Biochemist: The target is an SH3 domain-containing protein from Roseibium, possibly just one domain of it: MIWSFSKRFGVGIGMAAIAALPLHAQLLTVPVMEHATEDWDTCGQGQVYGLKSDGDGFLAVRTGPGSQFDKIDEVYNNDKVFLFDQHGDWFGVLYGVQEIDCGPINGSKPAVRPGAKAGWVHRDWVRVIAG

The starting nanobody, numbered sequentially along its chain, is: QVQLQESGGGLVQPGGSLRLSCAASGDTNNIYAVGWYRQAPGHQRELVAVKKLLRKPEYTESVKGRFTISRDNARKMVYLQMNSLKPEDTAVYYCNAGIWRVIGGRRYDYDYWGQGTQVTVSS

Predicted starting complex, target first:
């Protein structure tokens, strides 16, 4: 990350600040939170499953825990998701990576991991393998 | 279906320690809670410790600070470490798992129980 205030440009900023943001960073309406669980791992492992080939064929990833929130991505059968949060029938997940560090942590904070994307998916299409 | 088998119970002196184990087998996907309950003669079964998905463990007040629930997902094991045991902890201890299934677009919750393991703390 460069802290380069190169110029007013205006611009730069967007681009310089980018180093921390732009790798598939998507602002969520409801952040996926990681919660302290004492000595337990803060996340569980899930797998997308059960999507029918004659339906949409994907599971929507949304900006918040509900079908009223914007869809920002798609995941497919057998994709790995890591469960950090839960509201109602929706899991807050990190995804797009093969492995993830699951804590433990103190307190609660937004779940962020290098290379991982974040969003909300409906729990009916997620098989929880480790939680 | 899911089968649970407890082990690790026994006779121990007051102040001693035991570690209970619960081996899970079968289709153990979609666990929303695992826990330990106990039942002493003449009493109803009571919650001892529970770990719900993505939540911190909860304990009944009389064991808080002395008992610790833990889990090894790779081995499909749930444990209860019991320290500073007291005669009033004498009971049969049962492992419990809450699991959900989605059938026809509806969620159904099921509880599974082990057969229990006796813990006796001699007075």
């Amino acid at each position: 990350m460069i802290w380069s205030f190169s110029k007013r440009f205006g611009v730069g900023i967007g681009m310089a600040a980018i180093a921390a943001l732009p790798l598939h960073a998507q602002l969520l309406t409801v952040p996926v939170m990681e919660h302290a669980t004492e000595d337990w791992d803060t996340c569980g492992q899930g797998q997308v499953y059960g999507l029918k080939s004659d339906g949409d064929g994907f599971l929507a990833v949304r900006t918040g825990p509900g079908s009223q929130f914007d869809k920002i991505d798609e995941v497919y059968n057998n994709d790995k998701v890591f469960l950090f949060d839960q509201h109602g029938d929706w899991f807050g997940v990190l995804y797009g990576v093969q492995e993830i560090d699951c804590g433990p942590i103190n307190g609660s904070k937004p779940a962020v991991r290098p290379g991982a994307k974040a969003g909300w998916v409906h729990r009916d299409w997620v098989r929880v393998i480790a939680g | 279906q899911v089968q649970l088998q407890e082990s690790g119970g026994g006779l121990v002196q007051p102040g001693g320690s035991l570690r209970l184990s619960c081996a899970a087998s079968g289709d153990t996907n979609n666990i929303y809670a695992v826990g330990w309950y106990r039942q002493a003669p003449g009493h109803q079964r009571e919650l001892v410790a529970v770990k719900k998905l993505l939540r911190k463990p909860e304990y009944t007040e009389s064991v808080k600070g002395r008992f610790t629930i833990s889990r090894d997902n790779a081995r499909k094991m749930v444990y209860l470490q019991m320290n500073s045991l007291k005669p009033e902890d004498t009971a049969v201890y049962y492992c419990n798992a809450g699991i959900w299934r989605v059938i026809g677009g509806r969620r159904y919750d099921y509880d599974y129980w082990g057969q229990g393991t006796q813990v006796t703390v001699s007075s």

Structural biologist: All structures and binding effects here are model predictions, so experiments might show something different.

Biochemist: The first candidate changes proline 57 to tryptophan in the binder's CDR2. What does the proline touch, and what happens?

Structural biologist: It rests against the target's Glu38 and Trp40. Predicted binding is far weaker, with no reliable docked arrangement. Tryptophan may be too bulky here, or the loop may need proline's rigidity. The starting design remains the parent.

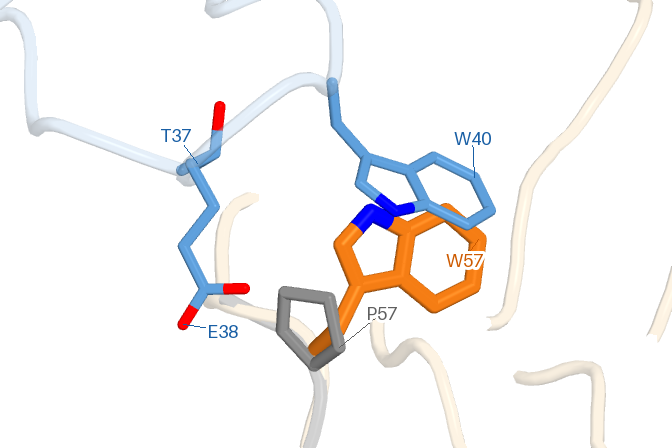
Proline 57 to tryptophan, overlaid on the parent's pose near target Glu38 and Trp40, with the old side chain gray, the new one orange and target residues blue. The close-ups each come from a single predicted structure, whose polar contacts are dashed; only those that persist from model to model count as bonds in the text.

Biochemist: What about arginine 107 to histidine, in CDR3?

Structural biologist: The arginine lies against the target's Arg123, putting positive charges close together. The modelled interaction gets stronger, and this becomes the parent. His107 still packs against Arg123 and now hydrogen-bonds to it and to target Asp124. A mostly neutral ring probably relieves the repulsion while offering polar partners.

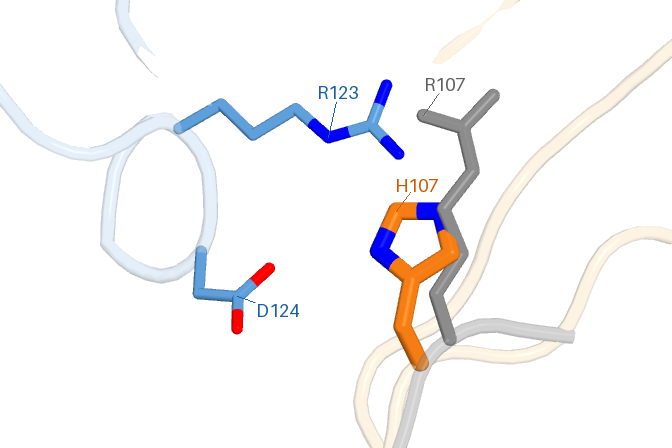
Arginine 107 to histidine, beside target Arg123 and Asp124.

Biochemist: And leucine 54 to arginine with arginine 55 to leucine?

Structural biologist: In CDR2, Leu54 nestles against the target's Cys43, Leu83, Phe84 and Asp85, while Arg55 only grazes target Thr37 and Gln86. The pair ranks far lower and cannot be placed with confidence. A charge in that largely hydrophobic patch is a plausible cause, though the mutations come together.

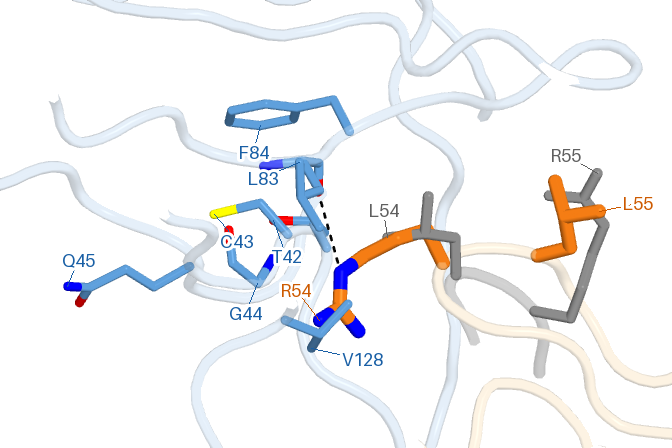
Leucine 54 to arginine and arginine 55 to leucine, with target Cys43, Leu83 and Phe84.

Biochemist: How does asparagine 29 to aspartate fare, in CDR1?

Structural biologist: The asparagine packs against the target's Arg127. Predicted binding is essentially unchanged, so the parent stays. Asp29 keeps that packing and adds a salt bridge to Arg127. Perhaps the attraction only repays the cost of stripping water from the charges.

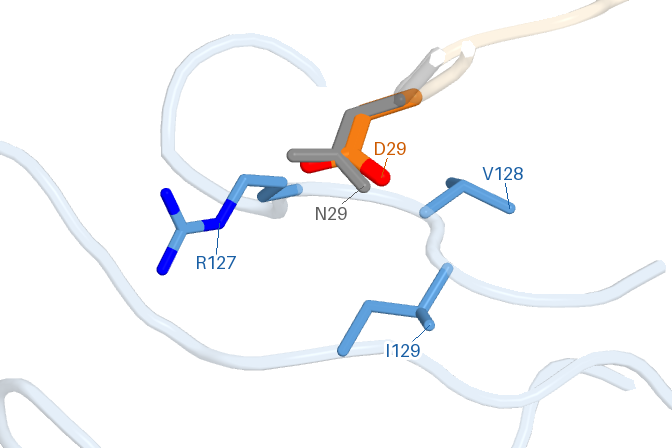
Asparagine 29 to aspartate, near target Arg127, Val128 and Ile129.

Biochemist: Suppose asparagine 29 to aspartate comes with arginine 55 to serine?

Structural biologist: Again Asn29 starts against target Arg127, and Arg55 skims target Thr37 and Gln86. This candidate ranks higher, and both mutations carry forward. The salt bridge reappears, and Ser55 just brushes Thr37. Since aspartate alone makes little difference, serine seems to tip the balance, at least alongside it. The contacts don't show why.

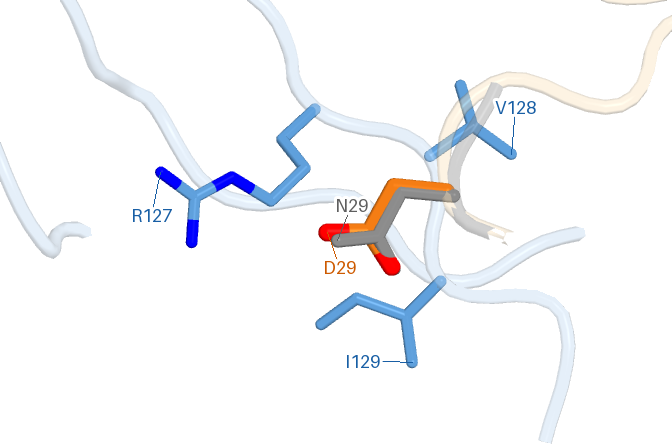
Asparagine 29 to aspartate in the double mutant, with target Arg127, Val128 and Ile129.

Biochemist: What follows from aspartate 29 to glutamine, leucine 54 to glycine and lysine 56 to arginine?

Structural biologist: Asp29 pairs with target Arg127, Leu54 fills the patch around target Leu83 and Phe84, and Lys56 leans on target Thr37. The combination is expected to hurt badly, and no dependable complex emerges. Glycine removes the leucine's whole side chain and glutamine cannot form a salt bridge, but their shares can't be separated from the arginine's.

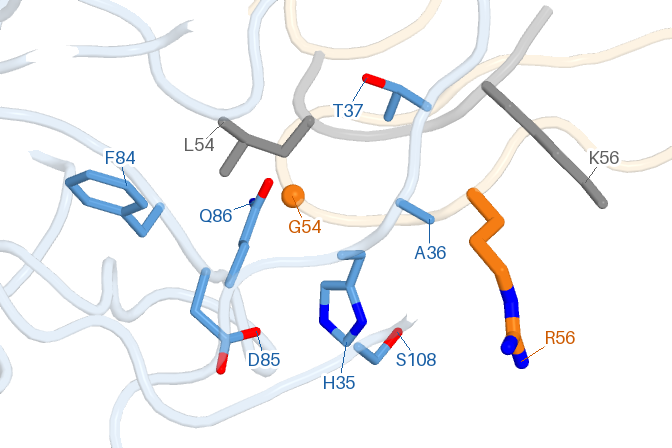
Leucine 54 to glycine and lysine 56 to arginine, with target Thr37, Phe84, Asp85 and Gln86.

Biochemist: How about asparagine 30 to serine?

Structural biologist: This CDR1 asparagine hydrogen-bonds to the backbone of target Val128 through both its own backbone and its side chain. The modelled interaction gets much weaker. Ser30 hardly reaches Val128, and those bonds disappear. Serine is probably too short to replace the amide, which may also hold the backbones in register.

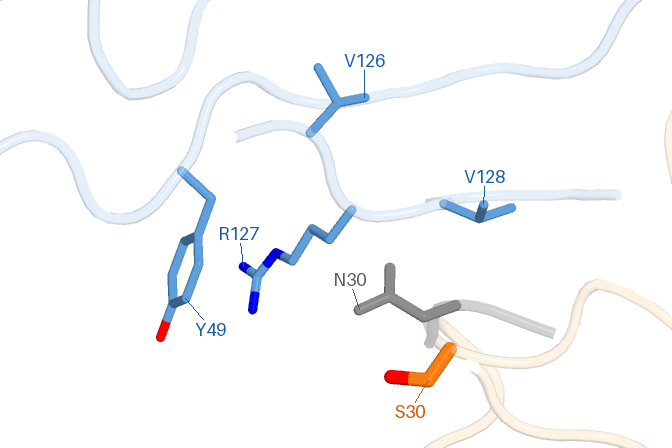
Asparagine 30 to serine, beside target Val126, Arg127 and Val128.

Biochemist: And leucine 54 to asparagine?

Structural biologist: The leucine sits against target Cys43, Leu83, Phe84 and Asp85. With asparagine, predicted binding is far weaker and the docking becomes uncertain. The side chains are similar in size and nothing else changes, which suggests this spot needs hydrophobic character.

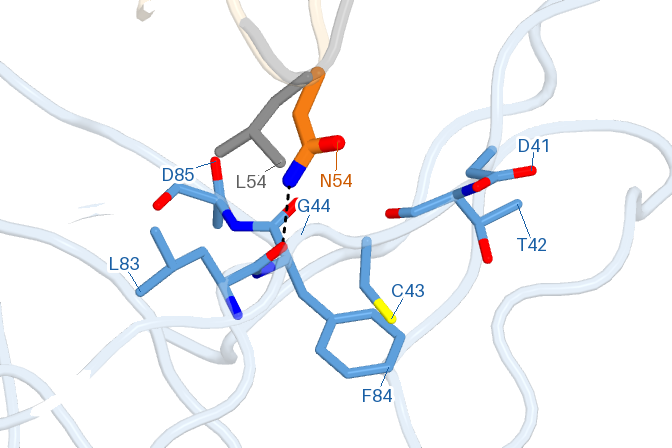
Leucine 54 to asparagine, with target Cys43, Leu83, Phe84 and Asp85.

Biochemist: In CDR3, what about glycine 98 to glutamate, tryptophan 100 to tyrosine and arginine 101 to leucine?

Structural biologist: Trp100 packs against the target's Phe91 and Val128, while the others make no lasting target contact. Together they are expected to help, and this candidate becomes the parent. Tyr100 lies against target Arg123 and hydrogen-bonds to Asp124, as suits a ring bearing a hydroxyl. Glu98 and Leu101 make no steady contact, and His107 lets go of Arg123.

In CDR1, Asp29 gains packing on target Ile129 and a hydrogen bond to the Ala130 backbone, and Asn30 now touches Arg127. The binder seems to settle differently, so no single mutation can take the credit.

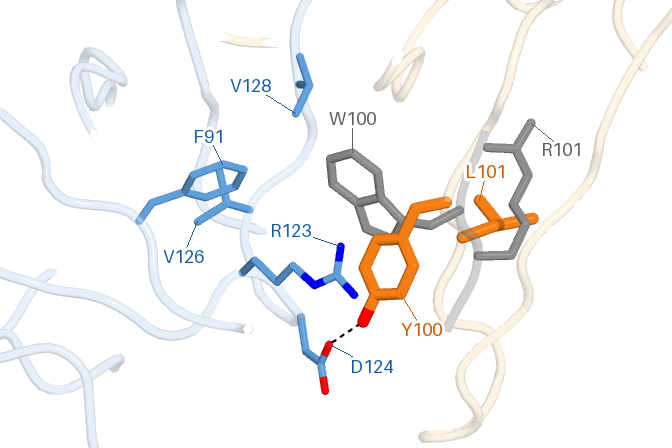
Tryptophan 100 to tyrosine and arginine 101 to leucine, with target Phe91, Arg123, Asp124 and Val128.

Biochemist: What happens with leucine 101 to arginine and aspartate 109 to glutamate?

Structural biologist: Neither CDR3 residue touches the target consistently. The candidate ranks lower. The replacements make no steady contact either, yet Asp29 loses target Ile129 and Ala130, and Leu54 loses a contact it has in the parent with target Phe91. The effect looks indirect, perhaps through the shape of CDR3.

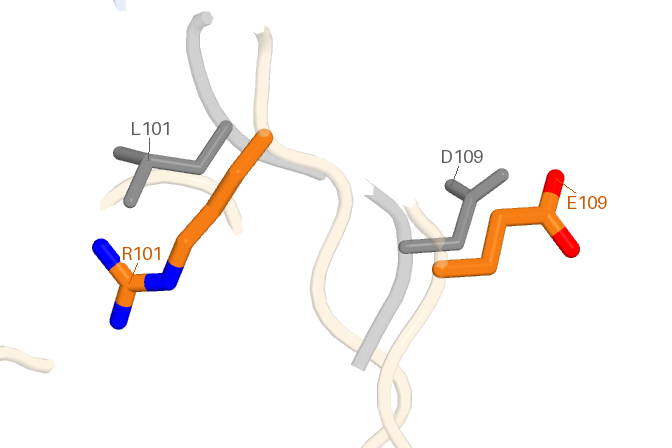
Leucine 101 to arginine and aspartate 109 to glutamate, with no target residue close enough to draw.

Biochemist: And valine 102 to asparagine with histidine 107 to tyrosine?

Structural biologist: In CDR3, Val102 packs against target Asp124, and His107 by now has no steady partner. Predicted binding is much weaker. Asn102 keeps the packing and adds hydrogen bonds to target Tyr49 and the Asp124 backbone, while Tyr107 only grazes Asp124. These contacts don't explain the drop, and they show that extra hydrogen bonds need not improve a design.

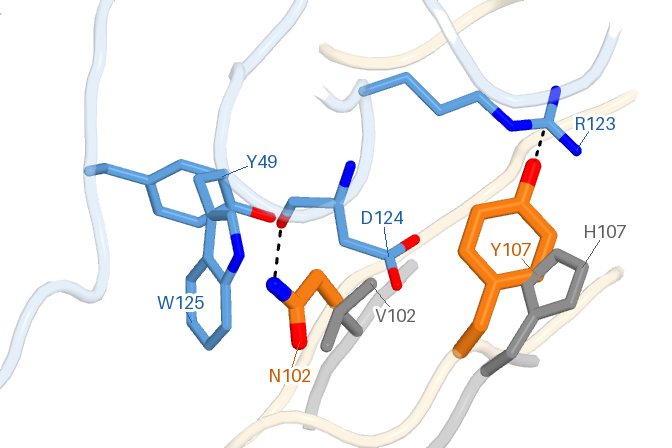
Valine 102 to asparagine and histidine 107 to tyrosine, near target Tyr49, Arg123 and Asp124.

Biochemist: How do leucine 54 to phenylalanine, tyrosine 100 to arginine and valine 102 to isoleucine do together?

Structural biologist: Leu54 occupies its hydrophobic patch, Tyr100 engages target Arg123 and Asp124, and Val102 touches Asp124. The set ranks far lower. Phe54 stays on the patch, trading Cys43 for Gln86, and Ile102 keeps Asp124. Arg100, however, loses the hydrogen bond and brings positive charge near Arg123. Binder Tyr32 also parts from Arg123, and binder Leu53 from target Phe91 and Val128. Repulsion is a likely contributor, as may be the larger ring at 54.

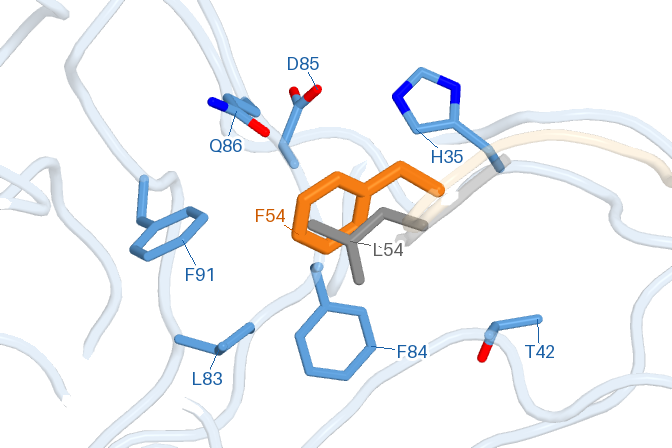
Leucine 54 to phenylalanine, with target Leu83, Phe84, Asp85, Gln86 and Phe91.

Biochemist: What about lysine 51 to asparagine with tyrosine 100 to arginine?

Structural biologist: Lys51, in CDR2, packs against target Trp40, and Tyr100 holds Arg123 and Asp124. The modelled interaction gets far weaker. Asn51 still touches Trp40, but Arg100 again sits near Arg123. Binder Leu53 gains a backbone hydrogen bond to target Gln86, while Asp29 loses its bond to Ala130, Pro57 leaves Glu38, and framework Ile69 loses its backbone bond to Trp40. The recurring like-charge pairing points to Arg100, although it never appears alone.

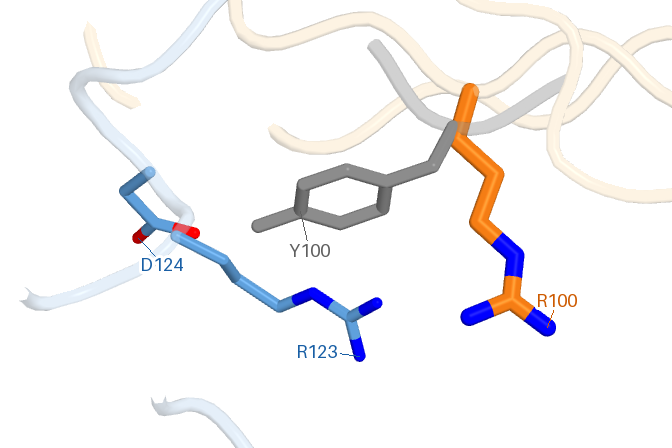
Tyrosine 100 to arginine, beside target Arg123 and Asp124.

Biochemist: And leucine 54 to serine, proline 57 to alanine and tyrosine 100 to aspartate?

Structural biologist: Leu54 covers the hydrophobic patch, Pro57 meets target Glu38 and Trp40, and Tyr100 contacts Arg123 and Asp124. This is expected to hurt severely, with no trustworthy binding arrangement. Each replacement gives up packing surface. A polar residue at 54 might be enough to account for it, judging by asparagine there.

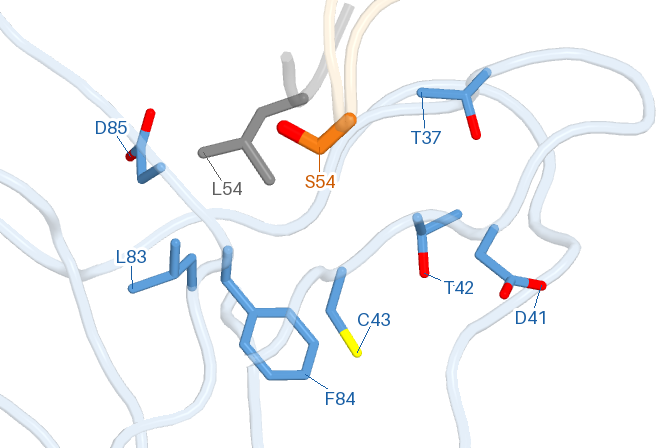
Leucine 54 to serine, overlaid on the parent's pose near target Cys43, Leu83, Phe84 and Asp85.

Biochemist: What about aspartate 29 to asparagine with tyrosine 100 to tryptophan?

Structural biologist: Asp29 packs on target Arg127 and Ile129 and bonds to the Ala130 backbone, while Tyr100 packs on Arg123 and bonds to Asp124. Predicted binding is weaker. Asn29 keeps Arg127 and Ala130 but loses Ile129. Trp100 touches Arg123 and Asp124 without the hydrogen bond, and binder Tyr32 loses Arg123. The tyrosine hydroxyl may matter, but either mutation could contribute.

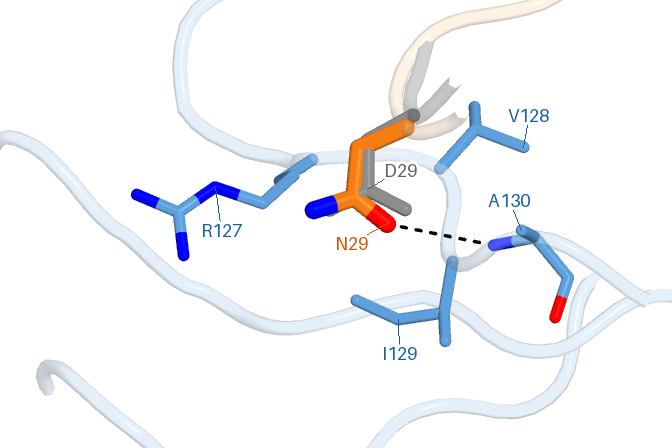
Aspartate 29 to asparagine, with target Arg127, Ile129 and Ala130.

Biochemist: Which design comes out best overall?

Structural biologist: The current parent, carrying Asp29, Ser55, Glu98, Tyr100, Leu101 and His107. It ranks far higher than the start, with a confidently predicted interface: QVQLQESGGGLVQPGGSLRLSCAASGDTDNIYAVGWYRQAPGHQRELVAVKKLLSKPEYTESVKGRFTISRDNARKMVYLQMNSLKPEDTAVYYCNAEIYLVIGGRHYDYDYWGQGTQVTVSS

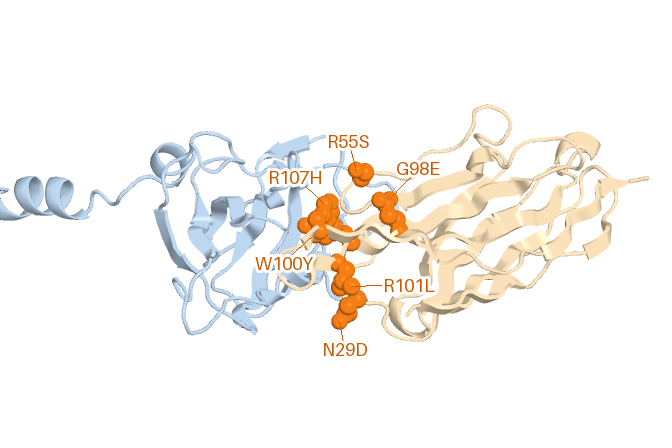
The whole final complex, with the target pale blue, the binder pale orange and side chains that differ from the start as orange spheres.

Biochemist: So what does this target want from a binder?

Structural biologist: The predictions favor leucine at binder position 54, on the hydrophobic patch of target Cys43, Leu83, Phe84 and Phe91, with binder Leu53 and Tyr32 covering Phe91 and Val128. They favor asparagine at 30 to grip the Val128 backbone, and compact proline at 57 against Trp40, which binder Lys51 and framework Ile69 and Arg71 also contact.

With less certainty, since these are judged mainly in combinations, they favor aspartate at 29 beside target Arg127, serine at 55, tyrosine at 100 spanning Arg123 and Asp124, and valine at 102 against Asp124. They argue against polar residues at 54, a shorter side chain at 30, bulk at 57, and arginine at 100 or 107, where it meets the target's own Arg123.